Interviewer: The site on our target, a DUF1743 domain-containing protein from Hyphomicrobiales, has a tryptophan on a loop beside largely hydrophobic strands. We start with a 65-residue helical minibinder.

Target: MTRVLIGLDDTDRSGAKNSTARLARRLGEALASRAGQFLGTVGHILCPGVAATTNNKASCIVLEGESHDLDALLSRSAAFVAAEASPGARPGLVVVASEGADALICFAEKASAATVSLSEARALAAPLRHWSASSGEGLIGALAAAGLTARGWSGRWLEWGCALRSAERALTVAELAALGIGVVSIETDAEVPKPDDIVDTLAWLRPQLLGGRPILPLRRAREGVGWEALAVKAQAPFRSRNGPASDLKGET

Starting binder: MFFFDEFFSKYGDEAKEFRKKMRDEFEKLVEFNDDPSPENGEEFNKAVKKMQKLHKEFKELIKKK

Designer: That tryptophan is the target's Trp153. All structures and outcomes here are computed from modelled interfaces, not measured. Each candidate is compared with its parent, the best design so far.

Interviewer: True or false: mutating the binder's Asn45 to Leu is predicted to favor binding.

Designer: False; predicted binding declines. From helix 3, Asn45 hydrogen-bonds to the target's Arg151 and Glu109 backbone. Leucine still rests against Glu109 but can make neither bond, which probably explains the loss.

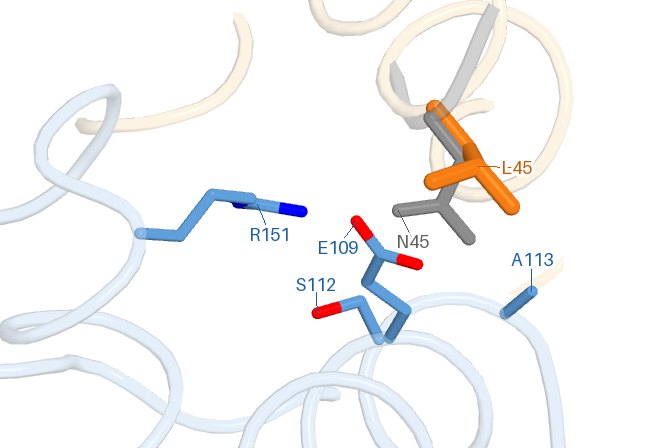
Binder Asn45 to Leu near Glu109 and Arg151, with the old side chain gray, the new one orange and target residues blue. Here and below, any dashes link polar atoms that lie close in one sampled model; a bond that most other predictions lack is treated as absent in the text.

Interviewer: If we introduce Met1 to Tyr, Phe8 to Gln, Val48 to Glu and Met51 to Tyr, should we expect improvement?

Designer: No, expect a decline. Gln8 gains contact with the target's Val192, and Tyr51 stays against Trp153. But Tyr1 loses methionine's contact with Gly211, and Glu48 gives up Arg151 while bringing negative charge near Glu109. Repulsion may contribute, though no mutation is isolated.

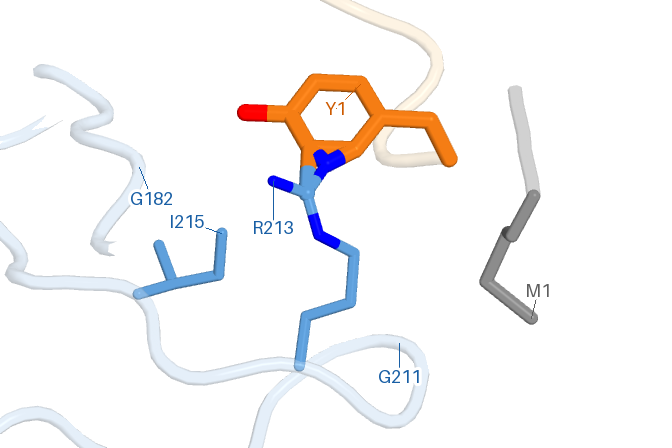
Met1 to Tyr near the target's Gly182, Gly211, Arg213 and Ile215.

Interviewer: Characterise the effect of Phe8 to Met, Asp34 to Leu, Glu42 to Tyr and Asn45 to Lys.

Designer: Strongly unfavorable in the prediction, with no reliable placement of the binder. Leu34 cannot keep aspartate's salt bridge to the target's Arg156, and Lys45 would put positive charge near Arg151. Either could hurt.

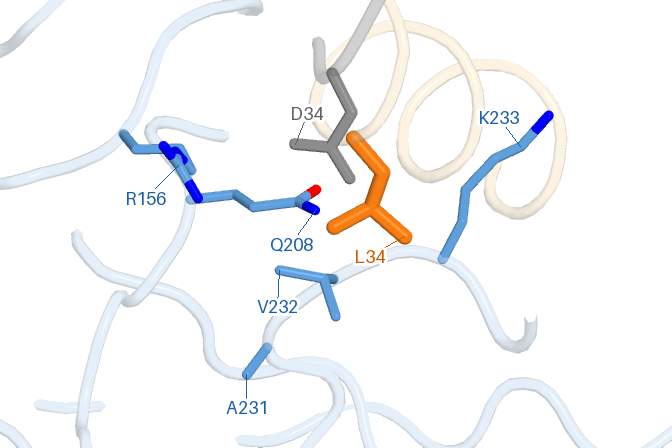
Asp34 to Leu near the target's Arg156, Gln208 and Lys233.

Interviewer: Can Lys20 to Arg, Asn33 to Leu, Pro38 to Lys and Val48 to Trp be regarded as beneficial?

Designer: No, they are predicted to be very detrimental, leaving the docking uncertain. Leucine cannot reproduce Asn33's hydrogen bonds to the target's Gln208 and Gly155 backbone. Tryptophan may also be too large for valine's place against Arg151 and Trp153.

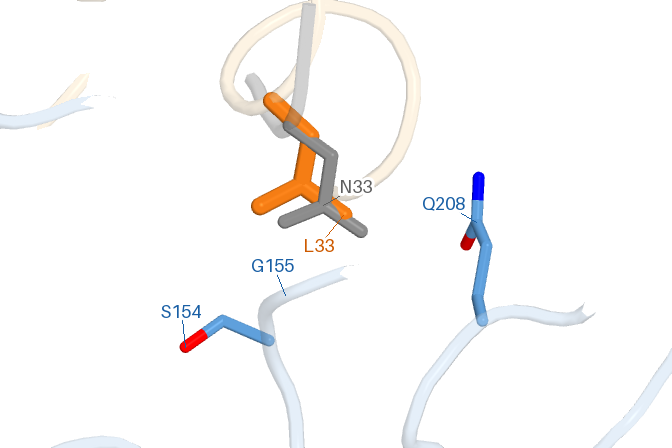
Asn33 to Leu, overlaid on the parent's pose, near the target's Ser154, Gly155 and Gln208.

Interviewer: True or false: Phe4 to Leu, Asp5 to Gln, Lys20 to Arg and Val30 to Ala together favor binding.

Designer: False; predicted binding is about the same, so the parent stays. Leu4 loses phenylalanine's contact with the target's Val184 and only grazes Ile215, while Ala30 still reaches Pro217. Positions 5 and 20 remain peripheral.

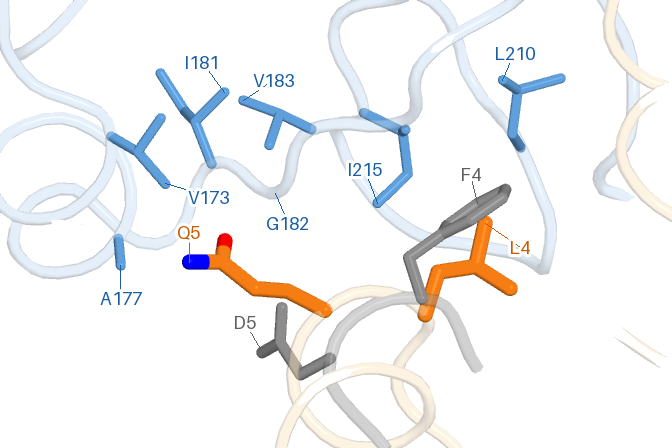
Asp5 to Gln and Phe4 to Leu near the target's Val173, Gly182, Val183 and Ile215.

Interviewer: Should we expect Glu25 to Tyr to improve the binder?

Designer: Yes, improvement is expected, and this candidate becomes the parent. Glu25, on helix 2, has no lasting target contact. Tyrosine lies against the target's Leu210 and hydrogen-bonds to the Trp153 backbone, so its greasy ring and polar tip seem to suit this spot. The binder also shifts: Met22 meets Val184 and Phe26 meets Ile186, while contacts such as Val30 with Pro217 disappear.

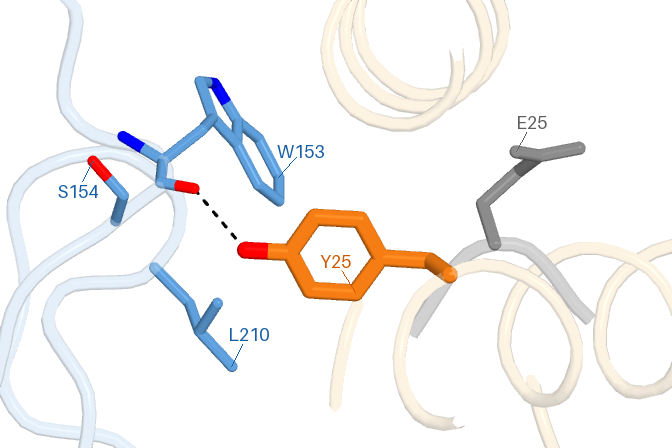
Glu25 to Tyr near the target's Trp153, Ser154 and Leu210.

Interviewer: What is the effect of Glu31 to Asp?

Designer: Neutral in the model, so it is not kept. Neither acid holds a contact with the target. A new backbone hydrogen bond between the binder's Met1 and the target's Arg213 brings no evident benefit.

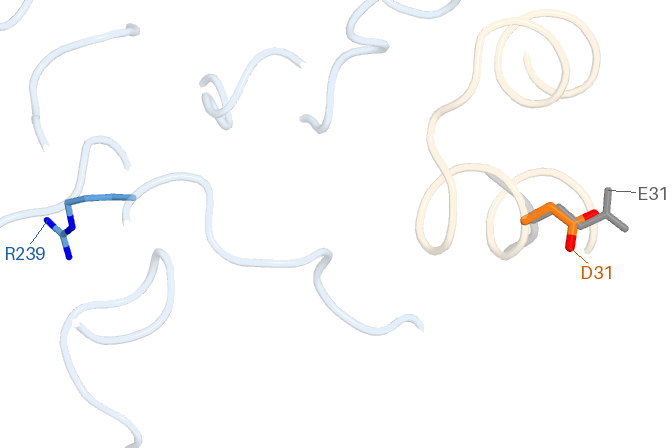
Glu31 to Asp, shown with the target's Arg239.

Interviewer: Is a candidate with Phe7 to Leu, Gly12 to Phe, Glu31 to Pro and Asn45 to Leu beneficial?

Designer: Yes, predicted binding improves, and all four mutations carry forward. Positions 7, 12 and 31 make no persistent target contact before or after, and Leu45 again sheds asparagine's hydrogen bonds. Elsewhere, Phe4 gains the target's Leu210 and Ile215, and Phe26 gains Val232, although Val48 leaves Trp153.

Interviewer: Yet Leu45 alone is predicted to hurt the starting design.

Designer: Yes, so we cannot credit it here. The combination may reseat the helices, but the contacts do not reveal which mutation is responsible.

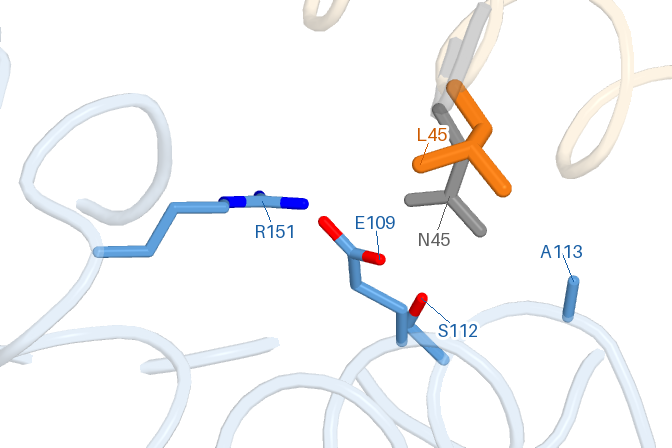
Asn45 to Leu near the target's Glu109, Ser112, Ala113 and Arg151.

Interviewer: True or false: Arg19 to Met, Leu29 to Ile, Pro36 to Val and Met51 to Leu would favor binding.

Designer: False; predicted binding falls sharply, and no convincing complex emerges. In the parent, Arg19 meets the target's Ser185, Leu29 meets Val232, loop residue Pro36 meets Ile45 and Pro48, and Met51 meets Trp153. Even conservative swaps change shape, and these may together spoil the fit.

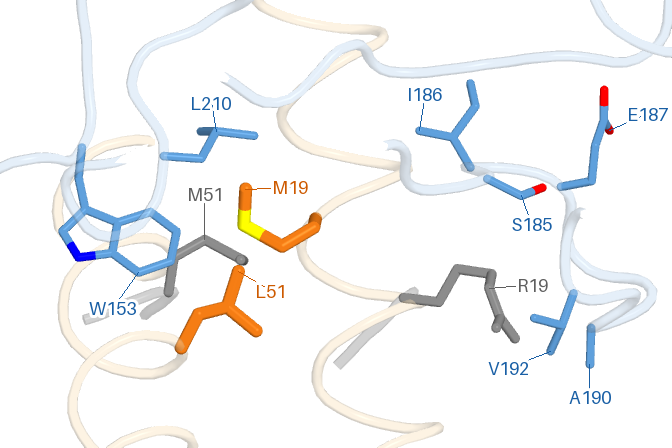
Arg19 to Met and Met51 to Leu, overlaid on the parent's pose, near the target's Ser185 and Trp153.

Interviewer: If we introduce Met1 to Tyr alone, should we expect improvement?

Designer: No, expect a decline. The terminal methionine only brushes the target's Arg213, and tyrosine finds no stable partner. The binder's Arg23 even gains a salt bridge to Glu187, so the contacts leave this loss unexplained.

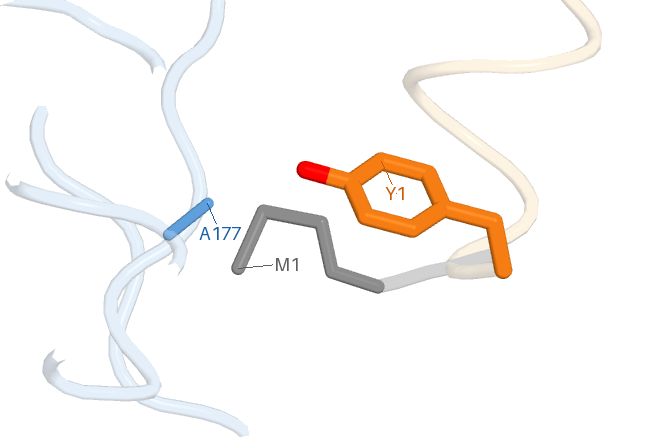
Met1 to Tyr near the target's Ala177, with the parent overlaid on the new pose.

Interviewer: Characterise the effect of His55 to Val.

Designer: Unfavorable: modelled binding suffers greatly. Both side chains touch the target's Trp153 from helix 3, so a lost partner is not the explanation. Perhaps short, branched valine covers the indole less well than a flat ring does; it is also a poor helix former.

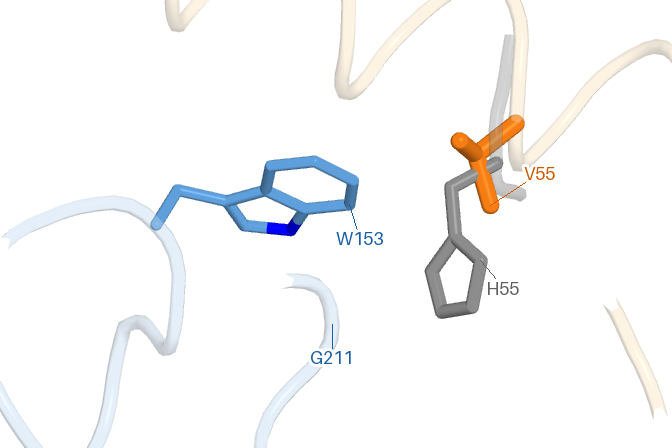
His55 to Val near the target's Trp153 and Gly211.

Interviewer: Can Ala15 to Ser, Val48 to Ile, Met51 to Phe and Lys56 to Glu be regarded as beneficial?

Designer: No, the prediction is far worse, and the binder's position is unresolved. Ala15 and Lys56 lie outside the interface, whereas Val48 sits against the target's Arg151 and Met51 against Trp153. Enlarging both may crowd that loop, though this candidate cannot establish it.

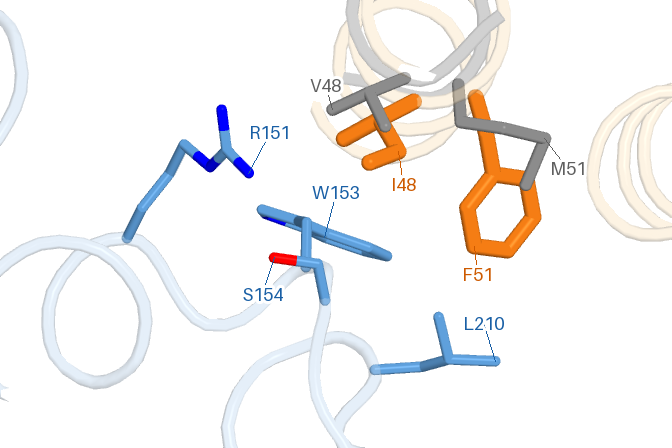
Val48 to Ile and Met51 to Phe near the target's Arg151, Trp153 and Ser154.

Interviewer: True or false: Tyr25 to Val, Val30 to Trp, Asp34 to Glu and Pro38 to Trp would favor binding.

Designer: False; the model strongly disfavors them and offers no dependable pose. Valine lacks both the reach and the hydroxyl of Tyr25, which engages the target's Trp153 and Leu210. Trp30 also adds bulk where valine fits against Val232. Positions 34 and 38 are marginal contacts in the parent.

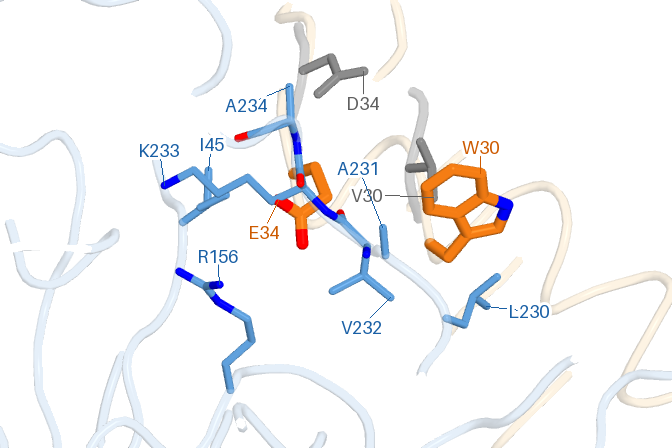
Val30 to Trp and Asp34 to Glu, overlaid on the parent's pose, near the target's Val232, Lys233 and Ala234.

Interviewer: Should we expect improvement from Phe32 to Trp, Pro38 to Trp, Leu45 to His and Gln52 to Ile?

Designer: No, expect a steep decline, with no trustworthy docking. Phe32 rests on the target's Ile45, Leu45 on Glu109, and Gln52 on Arg151 and Trp153. Larger rings and a branched replacement for flexible glutamine could disturb several patches at once.

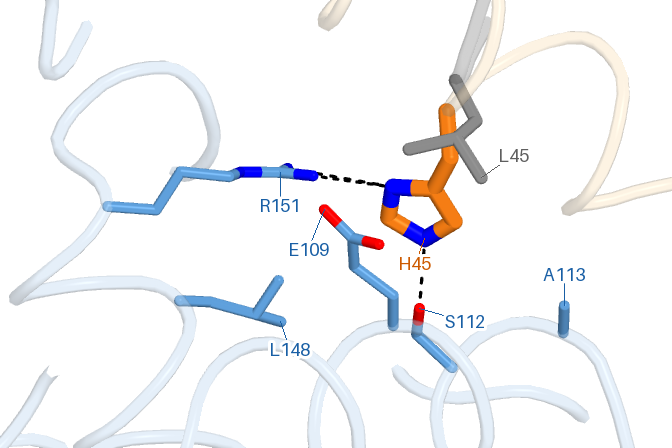
Leu45 to His near the target's Glu109, Leu148 and Arg151.

Interviewer: What is the effect of Arg23 to Trp, Asp34 to Tyr, Pro38 to Thr and Leu45 to Met?

Designer: Very unfavorable by prediction; the binder finds no settled position. Arg23 hydrogen-bonds to the target's Ile186 backbone and lies against Thr188, an arrangement rigid tryptophan is unlikely to copy. The other mutations may share the blame.

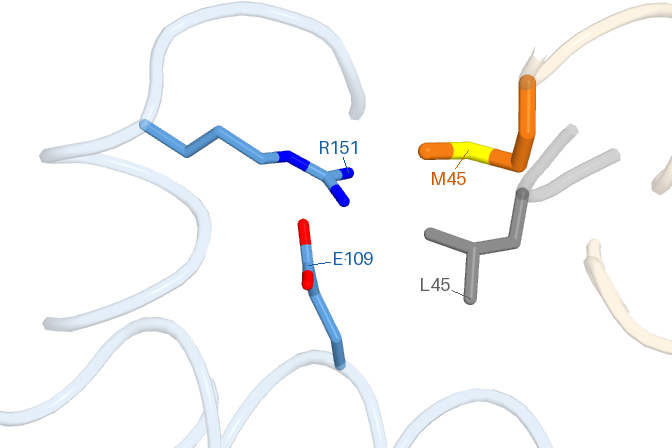
Leu45 to Met, overlaid on the parent's pose, near the target's Glu109 and Arg151.

Interviewer: Are Arg23 to Leu, Phe26 to Asn, Pro36 to His and Glu42 to Leu beneficial together?

Designer: No, they are predicted to be severely detrimental, and the complex is poorly defined. Phe26 nestles among the target's Ile186, Gln208, Leu210, Pro217, Leu230 and Val232. Small, polar asparagine would probably leave that mostly hydrophobic patch unfilled. Leu23 also cannot make arginine's hydrogen bond, so the causes are entangled.

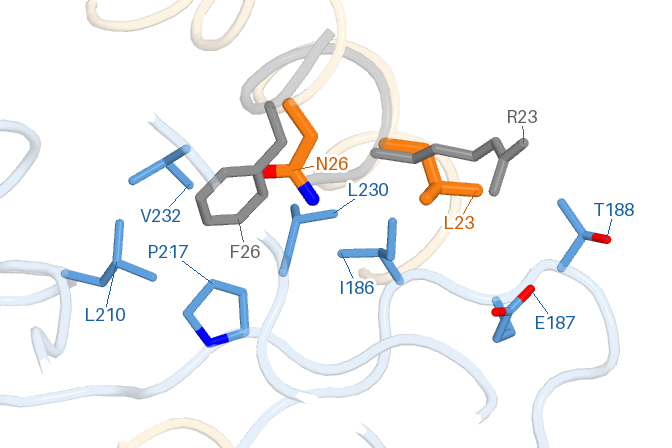
Phe26 to Asn and Arg23 to Leu, overlaid on the parent's pose, near the target's Ile186, Thr188, Leu210 and Val232.

Interviewer: True or false: Met22 to Leu would favor binding.

Designer: False; predicted binding is essentially unaffected, and the parent stands. Leucine keeps methionine's contact with the target's Val184 and adds Ile186, while Tyr25's hydrogen bond moves from the Trp153 backbone to that of Ser154. Either hydrophobic side chain appears adequate.

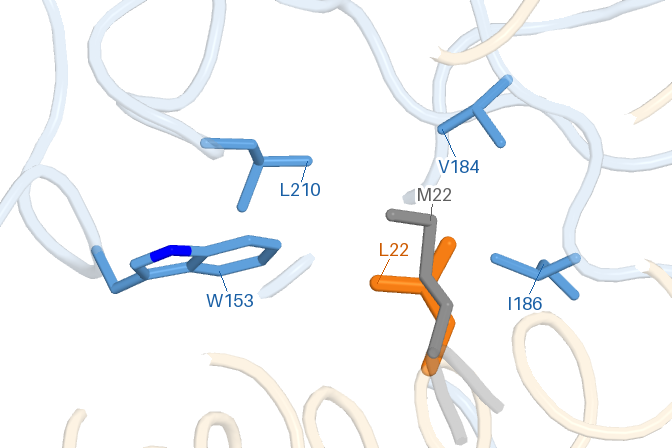
Met22 to Leu near the target's Val184, Ile186 and Leu210.

Interviewer: If we introduce His55 to Phe, should we expect improvement?

Designer: No, expect no meaningful change, so histidine stays. Phenylalanine also lies against the target's Trp153, and extra contacts from the binder's Met1 and Phe3 bring no clear gain. Set beside valine's result, this suggests that the ring matters more than histidine's polarity.

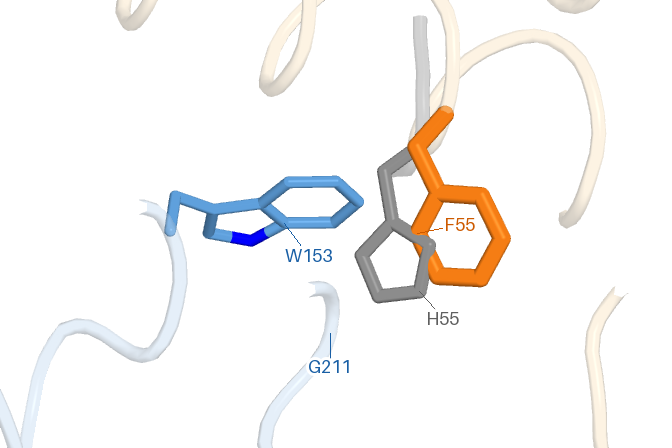
His55 to Phe near the target's Trp153 and Gly211.

Interviewer: Which design is best overall?

Designer: The one combining Glu25 to Tyr with Phe7 to Leu, Gly12 to Phe, Glu31 to Pro and Asn45 to Leu. It is predicted to bind far better than the start, with a confidently modelled interface.

Its sequence: MFFFDELFSKYFDEAKEFRKKMRDYFEKLVPFNDDPSPENGEEFLKAVKKMQKLHKEFKELIKKK

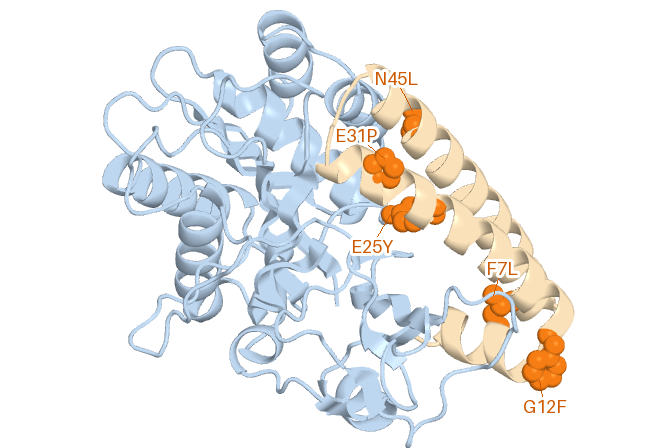
The final complex, with the target pale blue, the binder pale orange and side chains that differ from the start as orange spheres.

Interviewer: What does this target want from a binder?

Designer: The predictions favor surrounding its Trp153, here with the binder's Phe4, Tyr25, Met51, Gln52 and His55. The clearest evidence is for tyrosine at 25, pairing hydrophobic contact with a backbone hydrogen bond, and for an aromatic ring at 55. Position 22 accepts methionine or leucine against the target's Val184.

The modelled interface also uses Phe26 in the hydrophobic patch around Leu210 and Val232, Phe32 and Pro36 against Ile45, Arg23 bonded to the Ile186 backbone, and Lys49 paired with Glu109. None of these is tested singly, and the value of leucine at 45 may depend on its companions.

The predictions argue against valine at 55 and tyrosine at 1. More tentatively, they discourage acidic or bulkier residues at 48, a small polar residue at 26, and reshaping several fitted contacts at once.